# Redesigning a minibinder against a bacterial ribonuclease P protein

The target is the protein component of bacterial ribonuclease P.

Target sequence: MSQQSFTRNDRLRNQAEIRLALREGKKRSFPELVFYRLDNDLGHARIGFAVSRKVGKAVYRNRLKRRLREAFRLSAGRYLPYDLMVVARPAARDAAYSVLRGRLDSVLR

Starting binder: EDLEALKFDFEFPSPMKDDKEFIKFFENMLKFMKKNIKSDEEFKAVYREMKELYEEMKKEAEQ

The two are predicted to dock like this:
Amino acid sequence: MSQQSFTRNDRLRNQAEIRLALREGKKRSFPELVFYRLDNDLGHARIGFAVSRKVGKAVYRNRLKRRLREAFRLSAGRYLPYDLMVVARPAARDAAYSVLRGRLDSVLR
Amino acid sequence: EDLEALKFDFEFPSPMKDDKEFIKFFENMLKFMKKNIKSDEEFKAVYREMKELYEEMKKEAEQ
Repeated sequence: MSQQSFTRNDRLRNQAEIRLALREGKKRSFPELVFYRLDNDLGHARIGFAVSRKVGKAVYRNRLKRRLREAFRLSAGRYLPYDLMVVARPAARDAAYSVLRGRLDSVLR
Repeated sequence: EDLEALKFDFEFPSPMKDDKEFIKFFENMLKFMKKNIKSDEEFKAVYREMKELYEEMKKEAEQ
């Protein structure tokens, strides 16, 4: 339990923090959806959703979340190393599934 | 009941390994979103509400 062992652990933590600070992120905006995409160190993607309450009542919002989850589950980009936060705007309520899916696929590439 | 409802309904990824990895998703994403917030009120609201949920989730993970 030497002081050098402690110093080595500090270097490893600092290196990890530097890599996180250098991660690339991109914001992509569409009329229906806004994407915040950030590189990760995982072997797959992770997705979170923020659905505008202007979309409507809870039943509509929950349906939209289910459609977005399904689009992510079926996307080949699911295996890419990105953390993704998706903001669904009111226009997403009436968007065709293929539009929502196409937006997602265009960001997860 | 008489709450000014959050402007957004959130759903986050399921935990993959442990609570610390899940919390890192929030931390990294919030830092990125903060750097990219413009004067747009909609995006400021998303950031604020997500930060509030992150703080709540972090407290629950410490129980």

All structures and outcomes here are computed predictions, untested by experiment.

## 1. Lys7Leu and Asn36Leu

After Lys7Leu and Asn36Leu, the predicted interface is far less stable than that of the starting design, which remains the baseline for comparison. Originally, the binder's loop residue Lys7 forms a backbone hydrogen bond with target Arg53, while Asn36 in its first helix grazes target Lys27 and Tyr36. The variant has no reliable placement on the target, so its contacts cannot explain the loss.

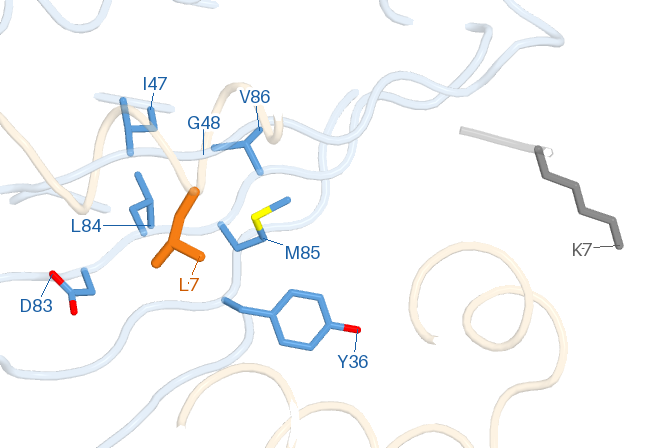
Lys7Leu, overlaid on the earlier pose near target Tyr36, Ile47 and Met85, with the old side chain gray, the new one orange and target residues blue. Each close-up shows one of several predicted models, with close polar atoms joined by dashes; only those that persist from model to model count as bonds in the text.

## 2. Asp9Glu and Met16Phe

With Asp9Glu and Met16Phe, predicted binding is stronger than the baseline's. Glu9, in the binder's strand, keeps the backbone hydrogen bond to target Val51 and salt bridges to Arg61 and Lys65, but gives up a bridge to Arg53. In the following loop, Phe16 packs against target Arg46, which methionine only brushed. An aromatic ring lying against arginine could explain the gain, although neither substitution is tested alone. Both enter the baseline.

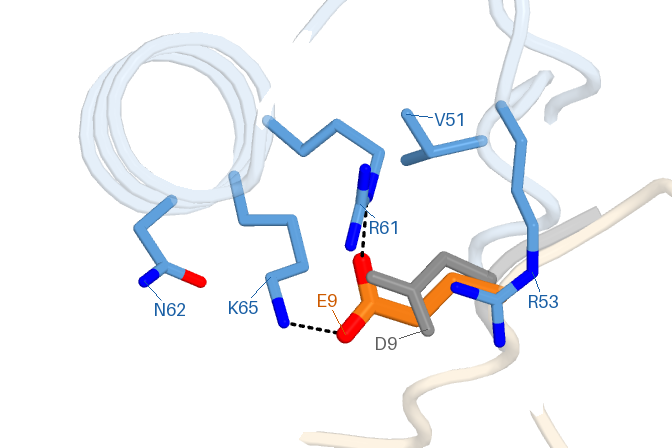
Asp9Glu beside target Val51, Arg53, Arg61 and Lys65.

## 3. Pro13Leu and Ile23Ala

The binder is altered by Pro13Leu and Ile23Ala, and its predicted grip loosens. Leu13 retains proline's packing against target Ile47, Phe49 and Arg69 and adds a backbone hydrogen bond to Ile47, plausibly using the amide hydrogen that proline lacks. However, the binder's neighboring Ser14 loses its own bond to Ile47. Helix position 23 has no lasting target contact with either side chain. The baseline stands.

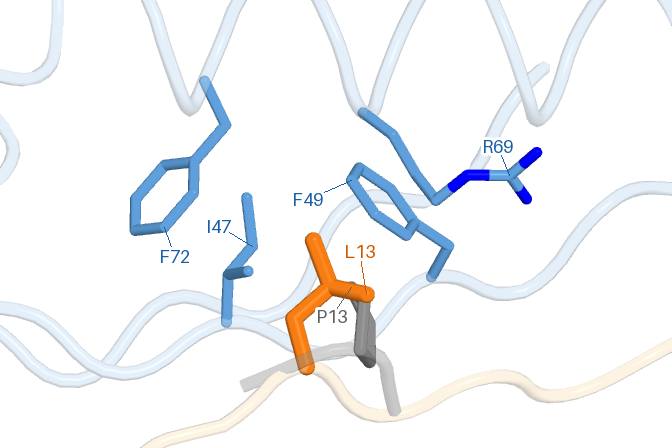
Pro13Leu among target Ile47, Phe49, Arg69 and Phe72.

## 4. Leu6Tyr and Pro13Leu

If Leu6Tyr and Pro13Leu are made, the binder is predicted to bind worse. Tyr6, in the opening loop, loses the backbone hydrogen bond that leucine made to target Arg53, and binder Glu11 loses its salt bridge to target Lys65. Leu13 again bonds to the backbone of target Ile47, but an added hydrogen bond need not mean a better design. Neither substitution is kept.

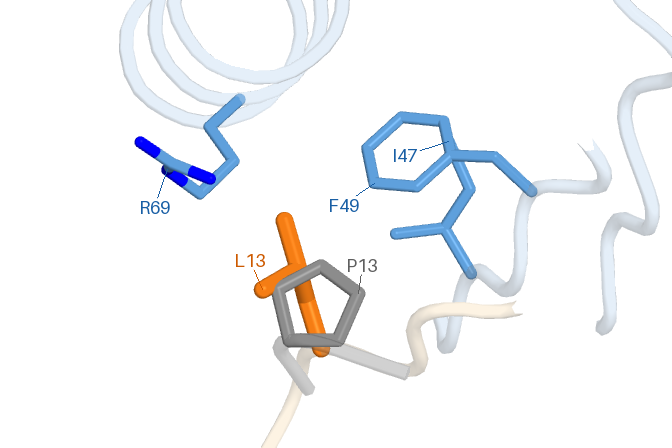
Pro13Leu next to target Ile47, Phe49 and Arg69.

## 5. Asn36Ser and Glu42Asp

For the Asn36Ser and Glu42Asp variant, we'd expect much weaker binding than the baseline's. In the baseline, binder Asn36 rests against target Lys27, and Glu42 in the second helix pairs with target Arg89. Both replacements are shorter and might fall short of these partners, but no dependable pose emerges to check this. The pair is discarded.

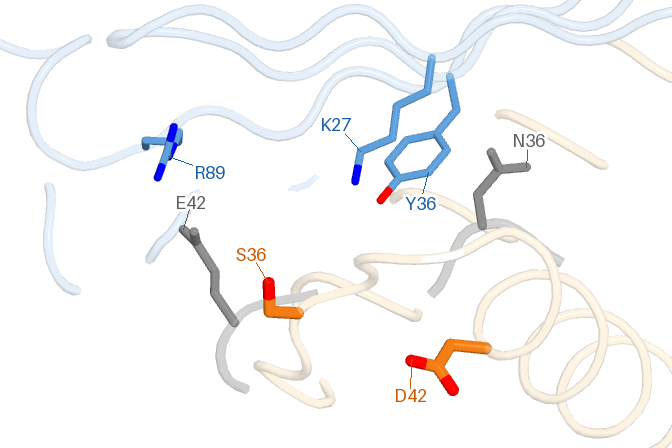
Asn36Ser and Glu42Asp, superimposed on the earlier pose, with target Lys27, Tyr36 and Arg89.

## 6. Glu4Lys and Met29Tyr

Think of Glu4Lys with Met29Tyr as a large downgrade to predicted binding. The binder's Glu4 has no regular partner, but Met29 in its first helix nestles against target Tyr36, Leu38, Asp83, Leu84 and Met85. A rigid tyrosine may not fit where flexible methionine does, and lysine adds positive charge against an already basic target. With the variant's position uncertain, both explanations are conjecture, and the baseline is unchanged.

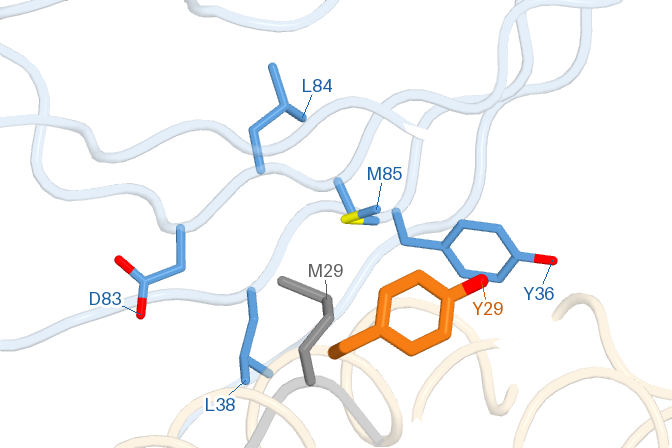
Met29Tyr, placed on the earlier pose, amid target Tyr36, Leu38, Asp83 and Met85.

## 7. Leu3Ile and Glu11Leu

After Leu3Ile and Glu11Leu, the modelled interface is far less stable. In the baseline, binder Leu3 only skims target Arg53, whereas Glu11 pairs its backbone with target Phe49 and forms salt bridges to Lys65 and Arg69. Leucine cannot make those bridges, but the variant docks too uncertainly to show whether charge, shape or the other substitution is responsible. Both are dropped.

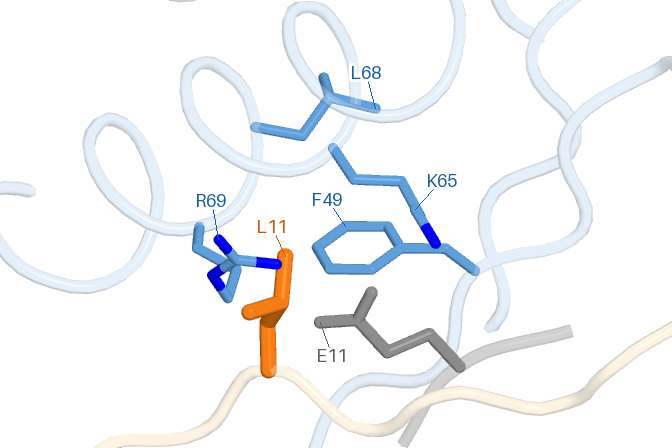
Glu11Leu, set onto the earlier pose, near target Phe49, Lys65 and Arg69.

## 8. Ser14Asp and Phe32His

Ser14Asp and Phe32His give far weaker predicted binding than the baseline. The binder's Ser14 had touched target Arg46 and bonded to the Ile47 backbone, while Phe32 in the first helix covered target Gly25, Lys26, Tyr36 and Leu38. Smaller, more polar histidine may suit that patch poorly, though the variant yields no trustworthy pose and Asp14 could also contribute. Nothing is carried forward.

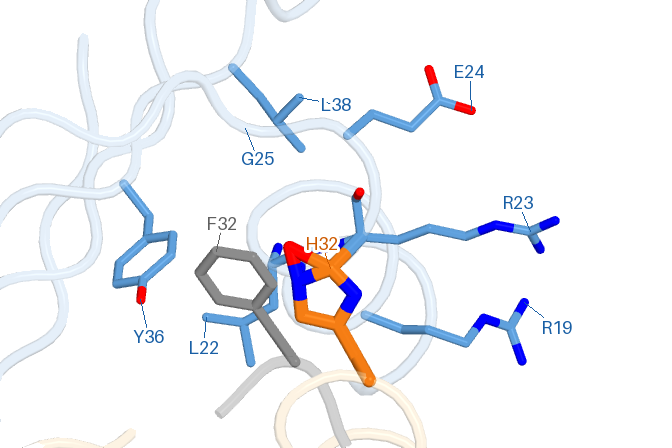
Phe32His with target Arg23, Gly25, Tyr36 and Leu38.

## 9. Phe12Val and Phe16Leu

Phe12Val and Phe16Leu together loosen the binder's computed hold. In its loop, Phe12 packed against target Gly48 and Met85, and Phe16 against target Arg46. Val12 now only grazes Ile47 and Gly48, and Leu16 hardly reaches Arg46. Since methionine at position 16 also made little contact, the broad aromatic face seems useful there. Both phenylalanines stay.

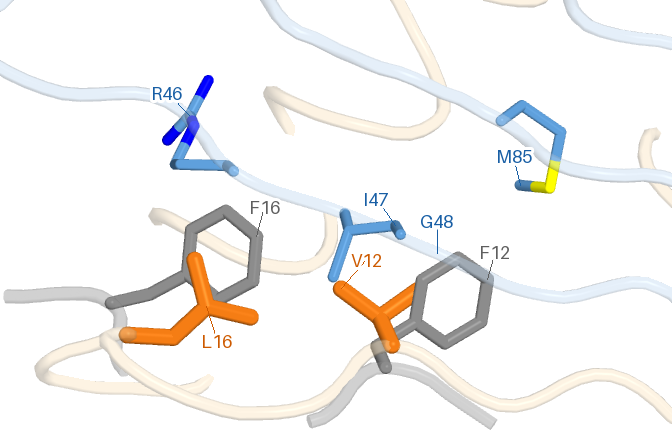
Phe12Val and Phe16Leu facing target Arg46, Ile47, Gly48 and Met85.

## 10. Ser14Gly and Lys31Arg

With Ser14Gly and Lys31Arg, the binder is expected to bind better. Gly14 gives up serine's contacts with target Arg46 and Ile47, and helix position 31 has no sustained target contact before or after. Elsewhere, binder Pro13 now packs against target Arg46, binder Phe25 reaches target Met85, and binder Lys24 pairs with target Asp41, while some packing by binder residues 10, 12 and 13 disappears. Glycine may let the loop settle differently, but the cause is not isolated. This becomes the baseline.

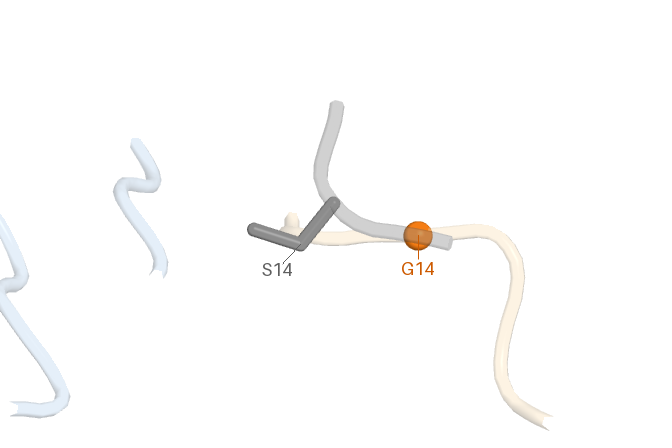
Ser14Gly, with the old binder laid onto the new pose and no target residue close enough to draw.

## 11. Ala5Leu and Pro13Leu

For Ala5Leu with Pro13Leu, we'd expect weaker binding than the baseline's. Binder position 5 stays free of persistent contacts. Leu13 bonds to the target's Ile47 backbone and trades proline's packing on Arg46 and Gly48 for Phe49 and Arg69. The pose moves, and binder Glu11 loses target Lys65. Pro13Leu has now fared worse with three different companions, suggesting that proline's rigid ring helps shape this loop. The variant is set aside.

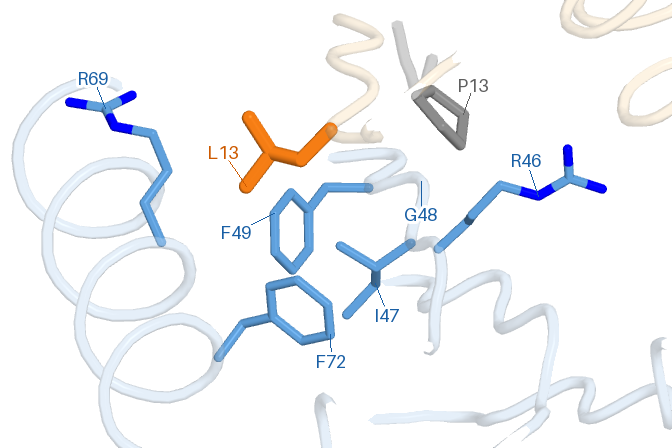
Pro13Leu alongside target Arg46, Ile47, Gly48, Phe49 and Arg69.

## 12. Phe10Leu and Glu21Asn

Phe10Leu with Glu21Asn amounts to a predicted downgrade. Leu10, in the binder's strand, still packs against target Ala50. In the first helix, neutral Asn21 replaces glutamate's salt bridge to target Arg46 with hydrogen bonds. The binder also shifts, and its Lys24 and Phe25 lose target Asp41 and Met85, respectively. The missing charge is a plausible cause, though the smaller side chain at position 10 may matter too. The baseline holds.

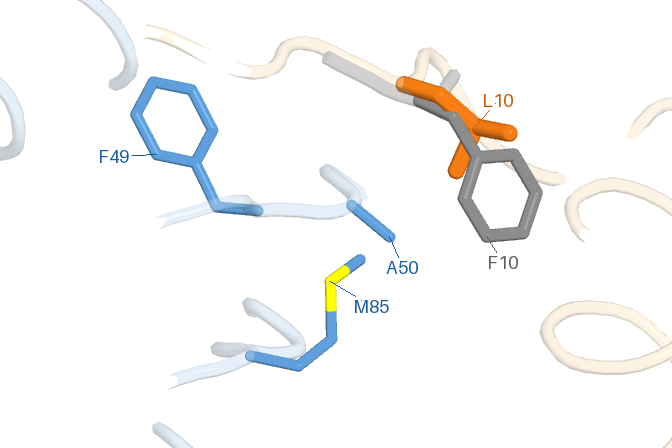
Phe10Leu near target Phe49, Ala50 and Met85.

## 13. Glu9Trp and Phe10Met

After Glu9Trp and Phe10Met, the computed interface is much less stable. Binder residue 9 loses its backbone bond to target Val51 and its salt bridges to Arg61 and Lys65, and the tryptophan lies against Gly48 and Phe49 instead. Met10 abandons target Ala50, and binder Leu6 and Lys7 lose their bonds to target Arg53. The shifted pose suggests that the strand has slipped from its pairing. Neither substitution survives.

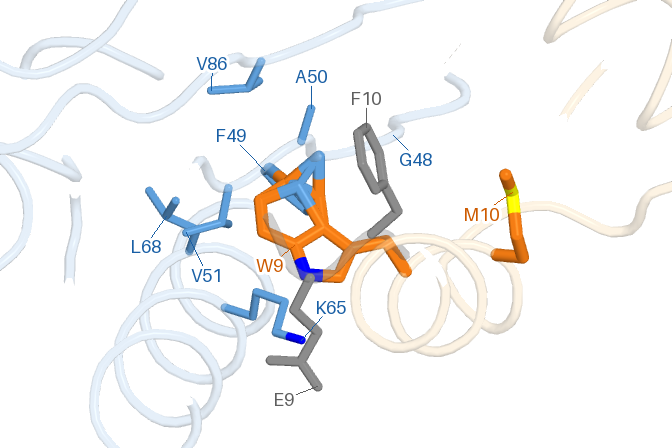
Glu9Trp and Phe10Met, with the old binder laid onto the new pose, near target Gly48, Phe49, Ala50 and Val51.

## 14. Glu9Asp and Met50Trp

Against the baseline, Glu9Asp with Met50Trp is predicted to bind far more weakly. Asp9 preserves the backbone bond to target Val51 and the bridges to Arg61 and Lys65. Trp50, in the second helix, presses against target Met85, which methionine scarcely met, while binder Lys24 loses target Asp41. These contacts do not explain so large a drop. Tryptophan may crowd the binder's helices, but the return to aspartate could also contribute. The baseline is retained.

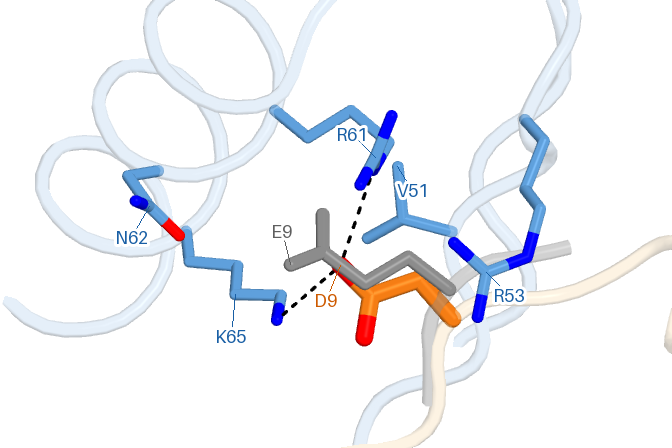
Glu9Asp beside target Val51, Arg53, Arg61 and Lys65.

## 15. Phe8Trp and Glu11Met

The binder's strand is altered by Phe8Trp and Glu11Met, and its predicted grip stays about the same. Trp8 covers target Ala50, Val51, Ser52 and Val87, as phenylalanine did. Met11 keeps the backbone bond to target Phe49 and the packing on Phe49 and Lys65, but loses the bridges to Lys65 and Arg69. As the pose shifts, binder Glu9 gains a bridge to target Arg53, perhaps compensating. Charge at position 11 thus appears dispensable in this setting, but the baseline is not replaced.

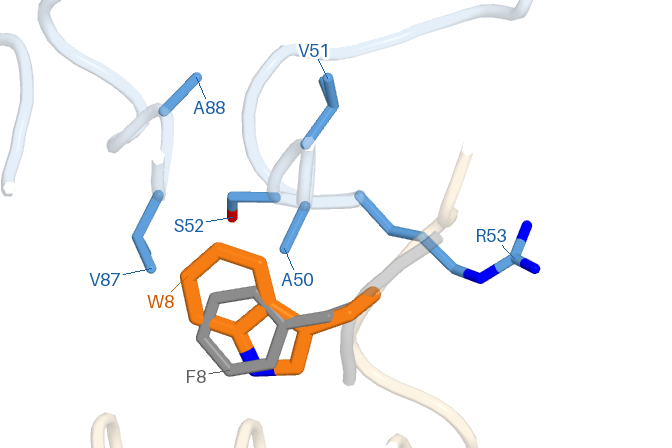
Phe8Trp against target Ala50, Val51, Ser52 and Val87.

## 16. Asn28Pro and Phe43Met

If Asn28Pro and Phe43Met are made, predicted binding is far worse. Binder Asn28 had only light contact with target Leu20 and Leu38, but it lies within the first helix, where proline would likely disrupt backbone hydrogen bonding. Phe43, in the second helix, had packed against target Lys27 and Val34. The variant cannot be placed with confidence, and both substitutions are left behind.

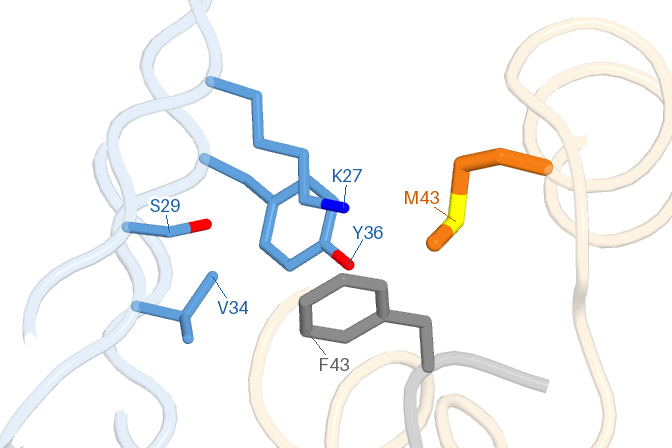
Phe43Met, overlaid on the earlier pose, near target Lys27, Ser29, Val34 and Tyr36.

## 17. Glu9Ile and Phe12Gln

For Glu9Ile with Phe12Gln, we'd expect binding well below the baseline's. Isoleucine removes the binder's charge facing target Arg61 and Lys65, and glutamine puts a polar group where a ring met target Met85. Either could be costly, but no convincing pose is available to tell them apart. The baseline keeps Glu9 and Phe12.

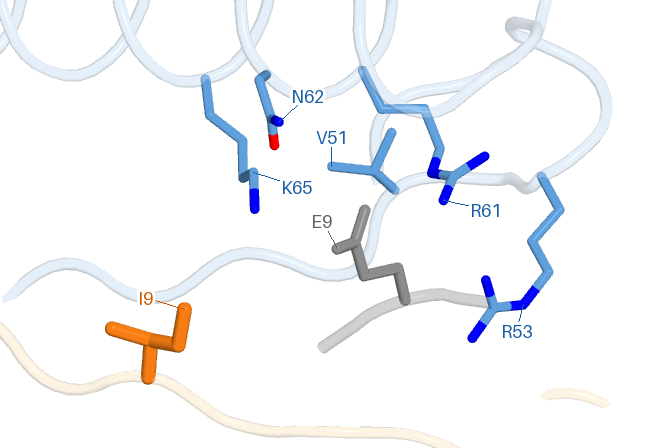
Glu9Ile, superimposed on the earlier pose, with target Val51, Arg61 and Lys65.

## 18. Glu9Arg and Phe25Tyr

Think of Glu9Arg with Phe25Tyr as a steep downgrade in modelled binding. The binder moves, and Arg9 ends up near the like-charged target Arg46, without glutamate's links to Val51, Arg61 and Lys65. Tyr25 loses phenylalanine's packing against target Asp83 and Met85. Repulsion from the basic patch plausibly drives the move, though the added hydroxyl may also interfere. Neither is adopted.

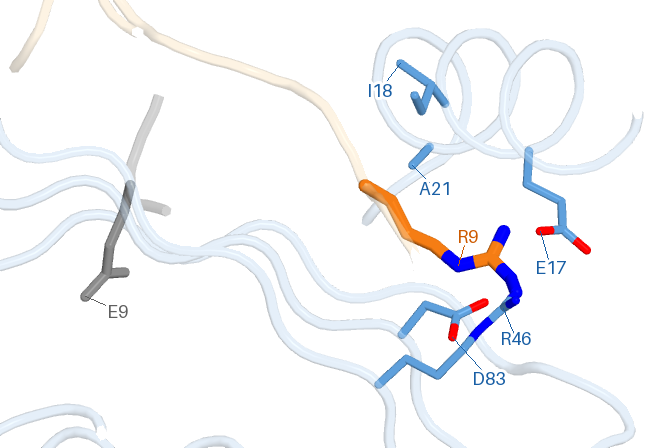
Glu9Arg, with the old binder laid onto the new pose, near target Glu17, Arg46 and Asp83.

## 19. Ala5Leu and Glu21Asp

After Ala5Leu and Glu21Asp, the predicted interface is more stable. Binder Leu5, like alanine, has no consistent target contact, and Asp21 preserves the salt bridge to target Arg46. Binder Asn36 gains a backbone hydrogen bond to target Lys27, while binder Glu11 loses its packing on target Lys65. The shorter acid may hold its bridge with less flexibility, but these modest changes do not clearly explain the gain. Both substitutions are kept.

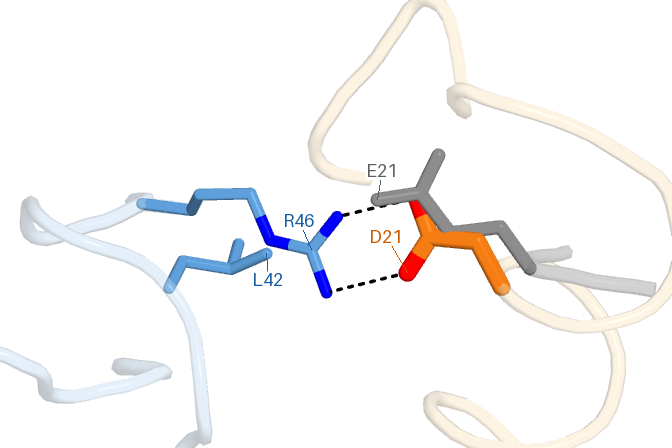
Glu21Asp near target Leu42 and Arg46.

## What this target wants from a binder

Variant 19 is the best design overall, carrying Ala5Leu, Asp9Glu, Ser14Gly, Met16Phe, Glu21Asp and Lys31Arg. Its interface is confidently modelled, and its predicted binding is far better than the starting design's.

Final binder: EDLELLKFEFEFPGPFKDDKDFIKFFENMLRFMKKNIKSDEEFKAVYREMKELYEEMKKEAEQ

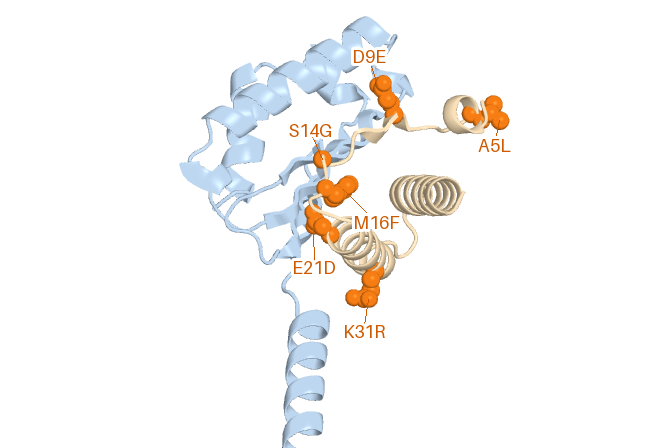
The whole final complex, with the target pale blue, the binder pale orange and side chains that differ from the start as orange spheres.

The predictions favor a binder strand that pairs with the target's backbone at Phe49 and Val51, extended by loop hydrogen bonds to Arg53. On that strand, they favor an aromatic residue at position 8, phenylalanine at 10 and glutamate at 9, facing target Arg61 and Lys65. Position 11 accepts glutamate or, at least alongside Trp8, methionine.

Around target Arg46, the preferred binder combines Pro13, a flexible Gly14, an aromatic Phe16 and an acid at position 21. Hydrophobic binder residues Phe12, Phe25, Met29 and Met33 gather around target Met85, while Phe32 covers Tyr36 and Leu38. From the second helix, Phe43 and Val46 meet target Val34 and Val87, and Glu42 pairs with target Arg89.

Because substitutions came in pairs, individual preferences remain inferences. The predictions argue against neutral or positive residues at binder position 9, leucine at 13, proline within the first helix, smaller or more polar replacements for the contacting phenylalanines, and bulky rings at 29 or 50.